Designing a helical minibinder against a DUF6980 domain-containing protein

A binder at this site had to solve two chemical problems at once. The target's helices offered aromatic and aliphatic side chains, which favor burial, interspersed with charged ones, which are costly to pull out of water without a partner. Binding was judged from modeled target–binder complexes, so every structure and outcome here is a prediction rather than a measurement.

Target sequence: MNCEQFKRSYNKFDGAANVIHWKDIETPEYASYSDHMQDCHACRDWFQTEQVKDWKIDASAYPCIHMAYHANYRCASHQDAWECPSSLIVYVDQYDEYGIPIRDGGTSYWKIDCCPWCGNALPQSKRELWLQKLRALGHDPMNHYDKIPAEYKSAKWYKDNHFPDLRLV

Starting binder: MSREEIKHEIQKRLNREKRKFSKLLKLYAENGKSMPPQERKEHLELIEKTDKVIIKLIEELAAV

A model of the two together, with the target as the first chain:
């Protein structure tokens, strides 16, 4: 299967408007399509781009297509990345950091600084800045996490400026 | 064929079967309730067969 044939087969098997029967997965065409995705990095990246578009995720908000794809991948049975064994990457928006999940039954992960697929730099963790800002506001997040402002439990504390910037003085 | 080439070939087959398994599960989750009972049974049998192939490939890879 060549790259042009792969992109046509994508519309059949994985396109947003596909009407596929489960028996179509047992065909030589599907096997060839699947092998090409493994063997051709350009078509794999193209595939991930198309999938991210179908999920309505803005790929430009991510360091690379691999992070956009893998951080948002969910299997059919799970909506939570920590619960999904097939999710390879987690994005921890609270600290703006990416990690490889440790499958220990919790939310442990290895923070990564570069994409394993393309080598692109990932964001510098905001965890130290998060601690500094909360302590400056009089909080003790290490001992009293439940008492910190709700905006510090998501990306809101560094992305959302609907609140007055006067607090950043 | 070298040990590394054998491992690579088994890994390619394993990745293919895992992708097939994931797609079959997704299609079942989307359409399984609306399938005639016999078709649903055949779909589930294929899912189980694919899972067994994956397990055998994992065992083969470990034995290389």
């Amino acid at each position: 299967m060549n790259c042009e044939q792969f992109k046509r087969s994508y519309n059949k098997f994985d396109g947003a408007a596909n009407v596929i029967h489960w028996k179509d997965i047992e065909t030589p065409e599907y096997a060839s399509y699947s092998d090409h995705m493994q063997d051709c990095h350009a078509c794999r990246d193209w595939f991930q781009t198309e999938q991210v578009k179908d999920w309505k995720i803005d790929a430009s908000a991510y360091p690379c297509i691999h992070m956009a794809y893998h951080a948002n991948y969910r299997c059919a049975s799970h909506q939570d990345a920590w619960e999904c064994p097939s999710s390879l990457i987690v994005y921890v928006d609270q600290y703006d950091e990416y990690g490889i999940p440790i499958r220990d039954g919790g939310t442990s992960y290895w923070k990564i600084d570069c994409c394993p697929w393309c080598g692109n730099a990932l964001p510098q963790s905001k965890r130290e800045l998060w601690l500094q800002k909360l302590r400056a506001l009089g909080h003790d997040p290490m001992n009293h996490y439940d008492k910190i402002p709700a905006e510090y439990k998501s990306a809101k504390w560094y992305k959302d400026n609907h609140f007055p910037d006067l607090r950043l003085v | 064929m070298s040990r590394e080439e054998i491992k690579h070939e088994i890994q390619k087959r394993l990745n293919r079967e895992k992708r097939k398994f994931s797609k079959l599960l997704k299609l079942y989750a989307e359409n399984g309730k609306s399938m005639p009972p016999q078709e649903r049974k055949e779909h589930l049998e294929l899912i189980e067969k694919t899972d067994k192939v994956i397990i055998k490939l994992i065992e083969e890879l470990a034995a290389v």

The binder had 64 residues and met the target through two helices and their connecting loop. Each trial altered the working design, meaning the best so far. Target residues are always labelled as such; all others belong to the binder.

Trial 1. K12T+R19N+L27T+E42W touched both helices. In helix 1, K12 had paired with target D39, R19 had hydrogen-bonded to target S34, and L27 had rested on target I20, W22 and I25. In helix 2, E42 had formed a salt bridge with target K23. The variant was predicted to bind far worse and had no reliable pose. Losing two ion pairs and a hydrophobic contact together may have been too much.

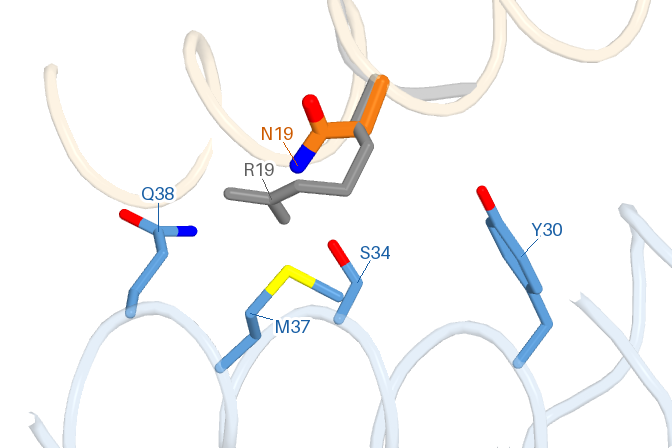
R19N near target Y30, S34, M37 and Q38, overlaid on the earlier pose, with the old side chain gray, the new one orange and target residues blue. The close-ups each come from a single predicted structure, whose polar contacts are dashed; a bond that most other predictions lack is treated as absent in the text.

Trial 2. Before K20Y+E39I+L46H, K20 lay against target I25, E39 hydrogen-bonded to target H21 and W22, and L46 touched target W22 and E26. A large predicted loss followed. The binder could not be placed with confidence, leaving the cause unresolved.

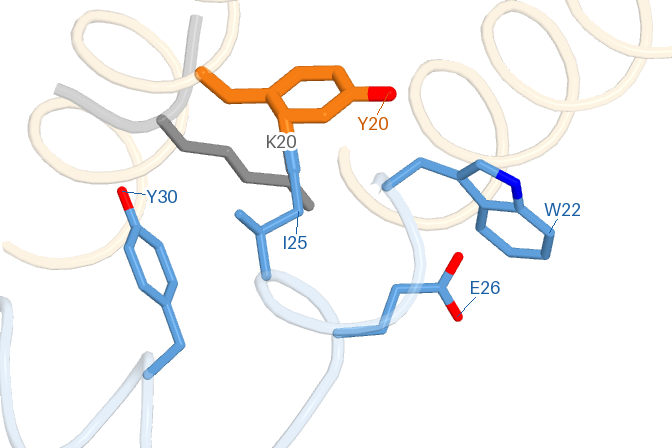
K20Y with target W22, I25, E26 and Y30.

Trial 3. H43V replaced a helix 2 histidine that leaned on target W22. This was expected to reduce affinity. Valine still reached the tryptophan, but E42 lost its salt bridge to target K23. A short, branched side chain probably fitted the broad indole less well than a flat ring.

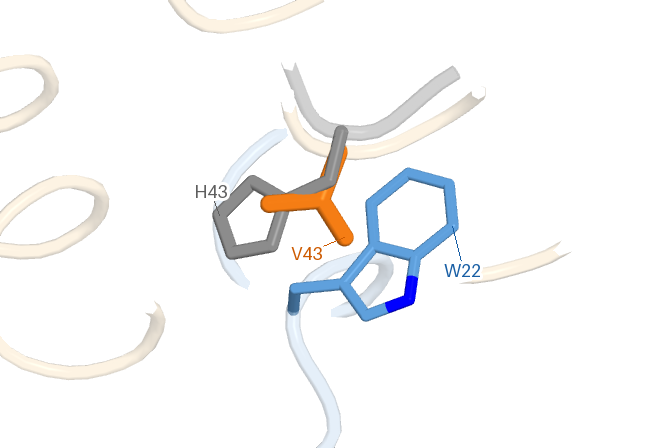
H43V beside target W22.

Trial 4. K20D+K23S+E42Q+L46M changed K20, which touched target I25; K23, which bonded to target D14 and the backbone of target F13; and E42 and L46, both against target W22. The set was expected to hurt badly, and no dependable pose emerged. Removing two lysines and adding an aspartate plausibly suited this acidic surface poorly.

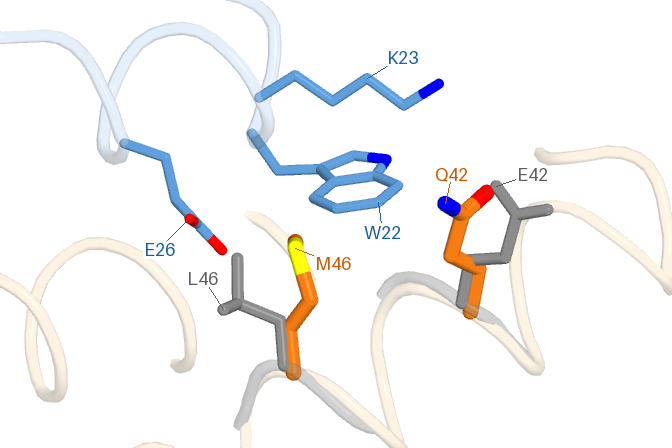
E42Q and L46M near target W22, K23 and E26, overlaid on the earlier pose.

Trial 5. In N15Q+R19D+K26P+E42L, the outgoing N15 and R19 had hydrogen-bonded to target Q38 and S34 respectively, K26 had grazed target A76, and E42 had paired with target K23. The result was a predicted loss. Q15 touched target Q38 without bonding, D19 kept a bond to target S34 but left target M37, and L42 could form no salt bridge. Proline may also have strained helix 1.

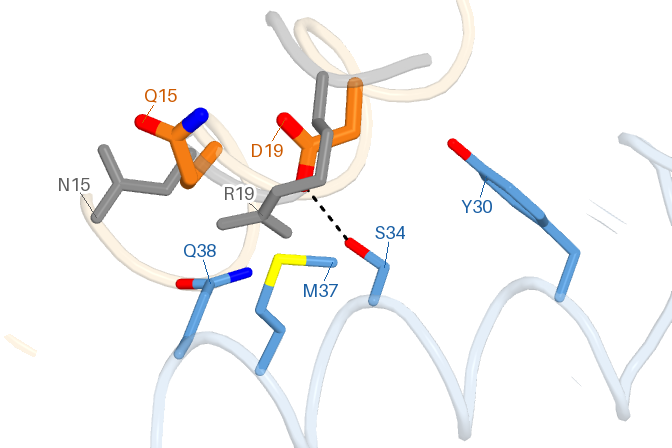
R19D and N15Q with target Y30, S34, M37 and Q38.

Trial 6. M35Q exchanged a loop methionine that lay against target W22. It was expected to enhance affinity and entered the working design. Q35 hydrogen-bonded to the tryptophan as E39 gave up its own bond there, and K20 gained a salt bridge to target E26. An amide may suit this ring's polar edge, although the benefit could have come from the wider adjustment.

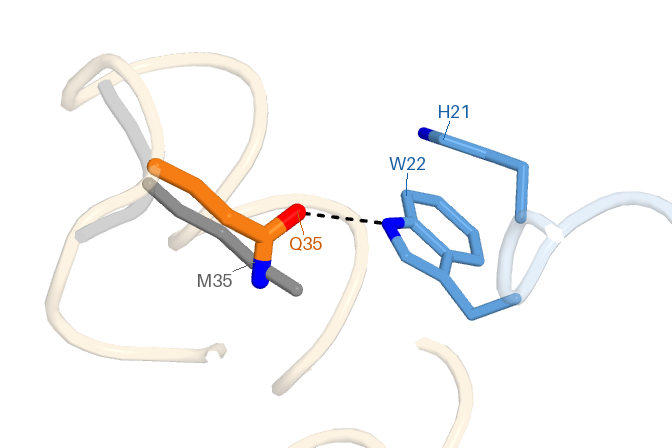
M35Q with target H21 and W22.

Trial 7. K12L+R16Y+K23R+E39H altered the partners of target D39, D35, D14 and H21, in that order. The predicted loss was large, with no trustworthy pose. Arginine preserved the charge at position 23, but leucine and tyrosine could not replace the other two salt bridges, a plausible source of the damage.

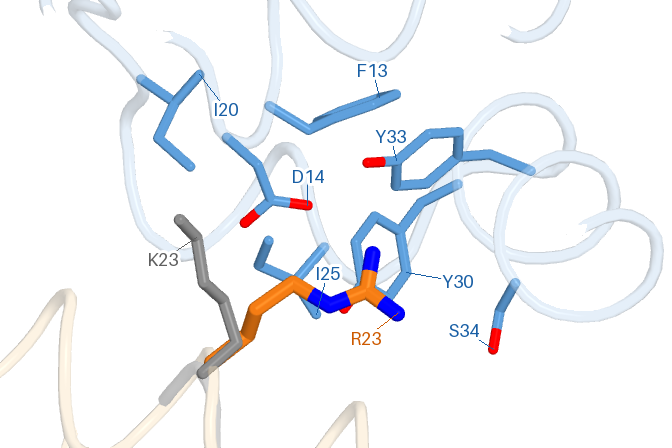
K23R near target F13, D14, I25 and Y30, overlaid on the earlier pose.

Trial 8. R16F+K20F+L24F+L27Q reworked helix 1, where R16 and K20 had paired with target D35 and E26, and both leucines had covered target W22 and I25. Affinity was expected to fall sharply, and the model found no convincing placement. The phenylalanines may have crowded the interface while leaving acids unpaired, and glutamine put polarity against a greasy patch.

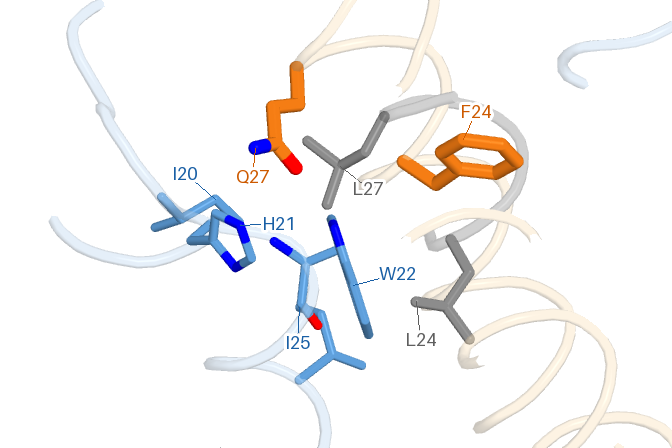
L27Q and L24F near target I20, H21, W22 and I25, overlaid on the earlier pose.

Trial 9. R16Y+R19Y+E42I+L46H replaced the salt-bridge partners of target D35 and K23 (R16 and E42), along with R19 on target S34 and M37 and L46 on target W22 and E26. The variant was predicted to bind worse. Both tyrosines reached target Y30, Y19 hydrogen-bonded to target D14, and H46 bonded to target E26. These additions apparently did not repay the original ion pairs and L27's lost contact with target I25.

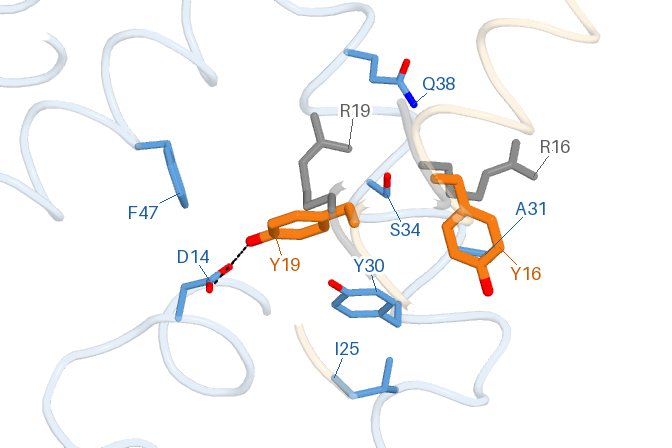
R19Y and R16Y with target D14, Y30, A31 and S34.

Trial 10. Of the residues changed by H8R+E9K+L25V+H43N, H8 and E9 had no lasting contact, L25 brushed target A76, and H43 rested on target W22. The combination was expected to hurt. The first three positions stayed peripheral and N43 still met the tryptophan, but Q35 lost its hydrogen bond. As in trial 3, giving up the histidine ring may have mattered.

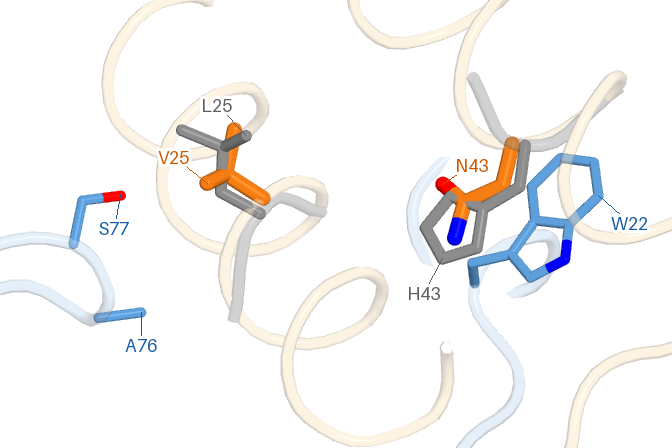
H43N and L25V with target W22, A76 and S77.

Trial 11. N15S+K23I+H43W acted on N15's bond to target Q38, K23's bonds to target F13 and D14, and H43's contact with target W22. The binder was predicted to bind much worse, and its position became uncertain. Isoleucine could make neither of the lysine's polar interactions, and tryptophan may have been too bulky.

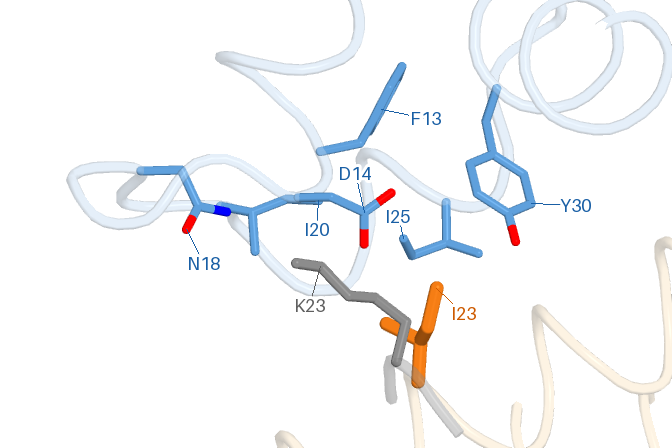
K23I with target F13, D14, I20, I25 and Y30.

Trial 12. Before K20E+L24M+L25F+E42Y, K20 and E42 paired with target E26 and K23, L24 touched target W22 and I25, and L25 skimmed target A76. The outcome was a large predicted loss without a credible pose. Reversing the charge at position 20 probably turned attraction into repulsion, though it was not tested alone.

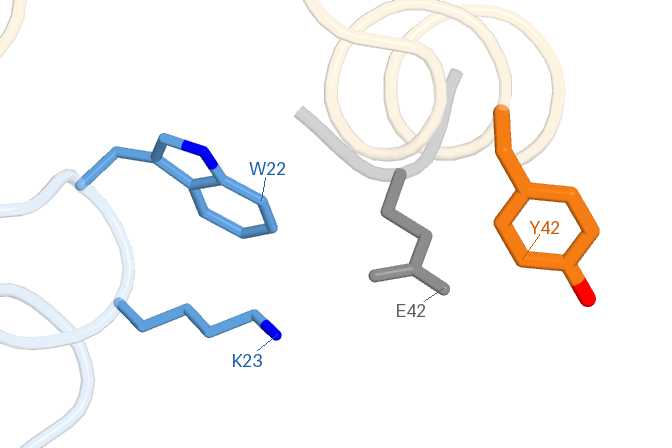
E42Y near target W22 and K23, overlaid on the earlier pose.

Trial 13. R19M+K26E+E39D+L46A changed R19, hydrogen-bonded to target S34; K26, grazing target A76; E39, bonded to target H21; and L46, against target W22 and E26. The variant was predicted to bind better, and all four substitutions were carried forward. M19 nestled among target Y30, Y33, S34 and M37, while D39 largely withdrew, A46 kept touching target W22, and E26 sat near the like-charged target D14. Flexible, nonpolar methionine filling an aromatic-lined patch was the likeliest benefit, but no trial isolated it.

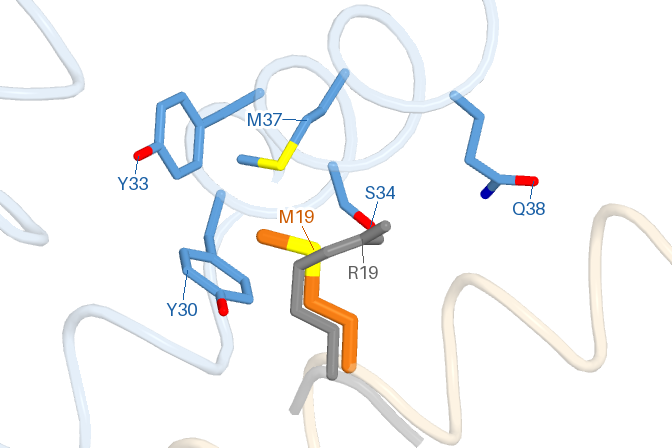
R19M with target Y30, Y33, S34, M37 and Q38.

Trial 14. R13A shortened a helix 1 arginine that had no persistent contact with the target. It was expected to reduce affinity greatly, and no reliable pose remained. The contacts did not explain this; an effect on the binder's own structure or overall charge was possible.

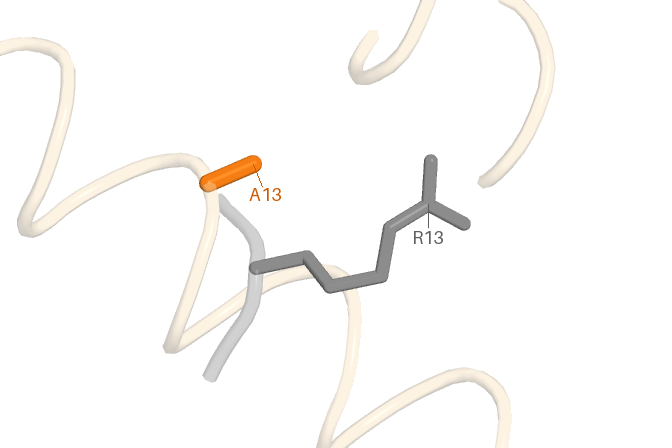
R13A overlaid on the earlier pose, with no target residue close enough to draw.

Trial 15. K12M+R16H+K20E+L27F replaced the basic partners of target D39, D35 and E26, plus the leucine on target I20, W22 and I25. A severe predicted loss resulted, with no well-defined complex. Helix 1 had presumably lost its charge match to the target's acids, and phenylalanine may have overfilled the leucine's space.

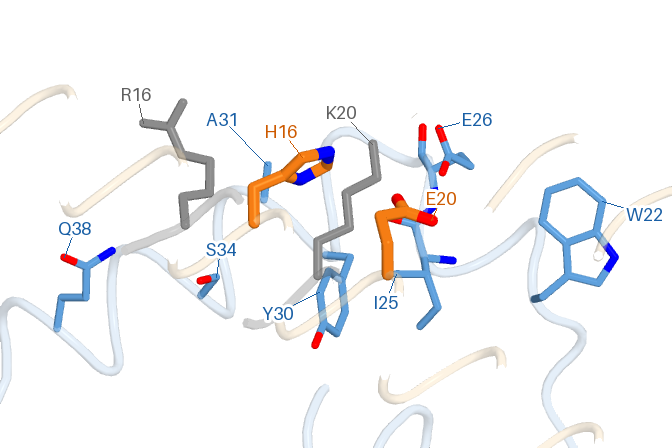
R16H and K20E near target I25, E26, Y30 and A31, overlaid on the earlier pose.

Trial 16. For E26Q+L27S+A29R+A46S, the starting points were E26 near target D14, L27 on its hydrophobic patch, A29 brushing target A76, and A46 on target W22. These substitutions were expected to reduce affinity. S27 bonded to the backbone of target I20 and S46 to target E26, but the leucine's packing disappeared, M19 left both target tyrosines, and E42 lost its salt bridge. The new hydrogen bonds seemed a poor trade for that burial.

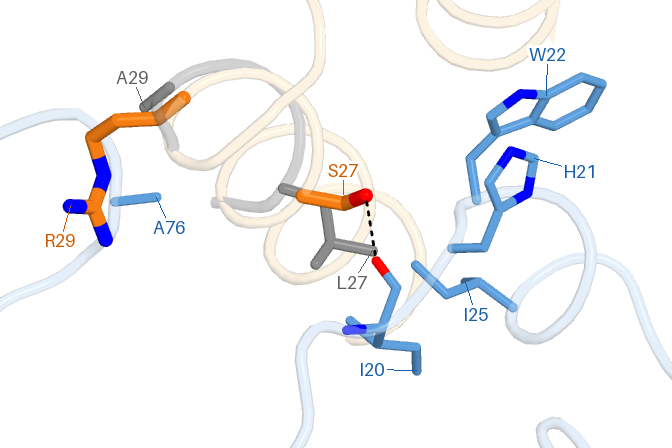
L27S and A29R with target I20, W22, I25 and A76.

Trial 17. S22D+K49R+I55N changed S22, which just reached target Y73, and two helix 2 residues without steady contacts. The set was expected to help and joined the working design. R49 formed a salt bridge with target E26, D22 only skimmed target Y73 and S86, and N55 made no lasting contact. Arginine's broad charged head may have reached the glutamate more readily than lysine did, although its share of the predicted gain was unknown.

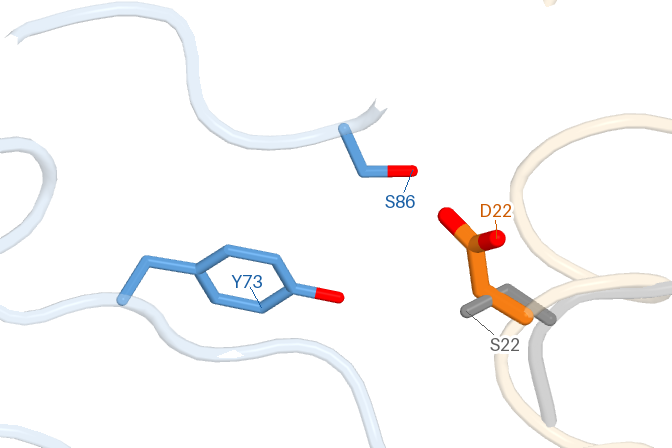
S22D with target Y73 and S86.

Trial 18. E17N replaced a helix 1 glutamate with no stable target contact. This variant was predicted to bind far worse and could not be confidently placed. The contacts offered no explanation, though asparagine's weaker helix preference might have contributed.

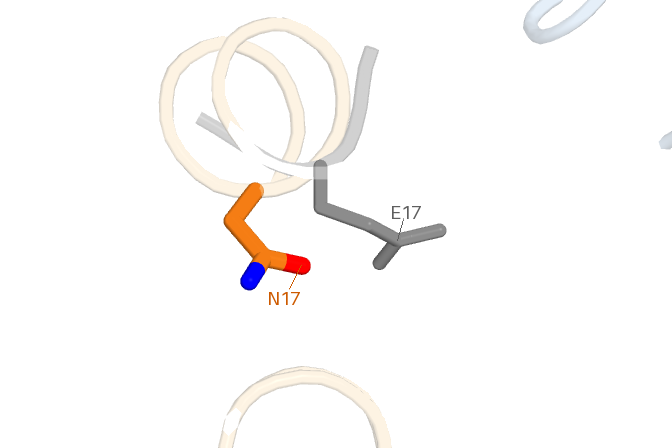
E17N overlaid on the earlier pose, with no target residue close enough to draw.

Trial 19. P36G altered a loop proline that had no regular contact with the target. Predicted affinity was essentially unchanged, and the working design kept its proline. Glycine made no steady contact either, and Q35 lost its bond to target W22, perhaps through a looser loop. That bond alone therefore seemed dispensable.

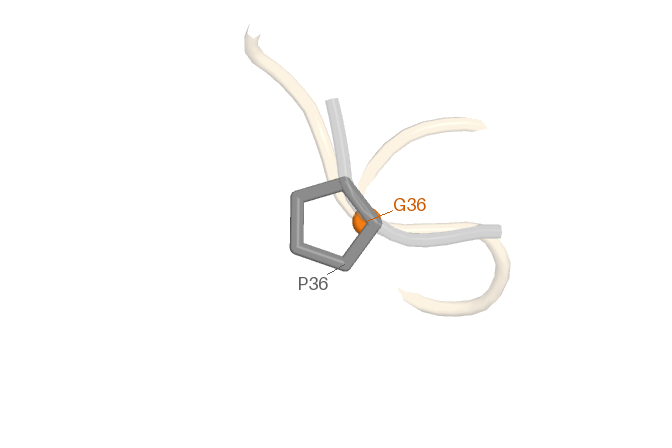
P36G, with no target residue close enough to draw.

The best design came from trial 17 and carried R19M+S22D+K26E+M35Q+E39D+L46A+K49R+I55N. It was predicted to bind far better than the starting binder, with a confidently modeled interface.

Final binder: MSREEIKHEIQKRLNREKMKFDKLLELYAENGKSQPPQDRKEHLEAIERTDKVINKLIEELAAV

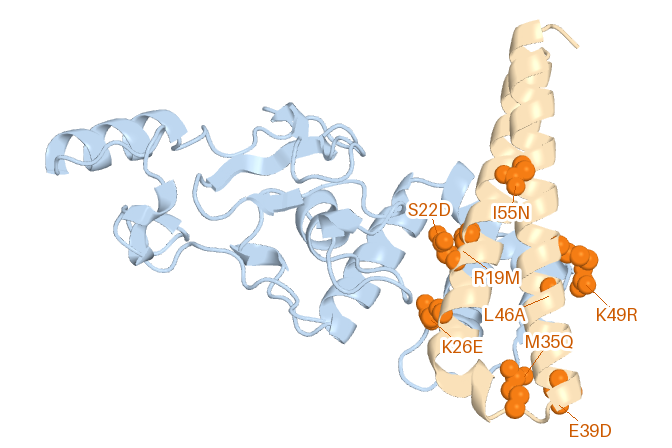
The final complex, with the target pale blue, the binder pale orange and side chains that differ from the start as orange spheres.

The predictions favored a binder that surrounded target W22 and matched the charges nearby. L24 and L27 supplied aliphatic cover for target W22 and I25, with H43 and a small A46 against the tryptophan and Q35 offering it a hydrogen bond. Methionine at position 19 suited the patch of target Y30, Y33 and M37, and N15 bonded to target Q38. Basic K12, R16 and K23 met target D39, D35 and D14, K20 and R49 shared target E26, and acidic E42 met target K23. Most of these preferences were inferred from combined substitutions.

The predictions argued against neutralizing or reversing those charges, placing polar or bulky residues at position 27, and replacing H43. They also favored keeping R13 and E17, whose single substitutions brought large predicted losses even though neither residue steadily touched the target.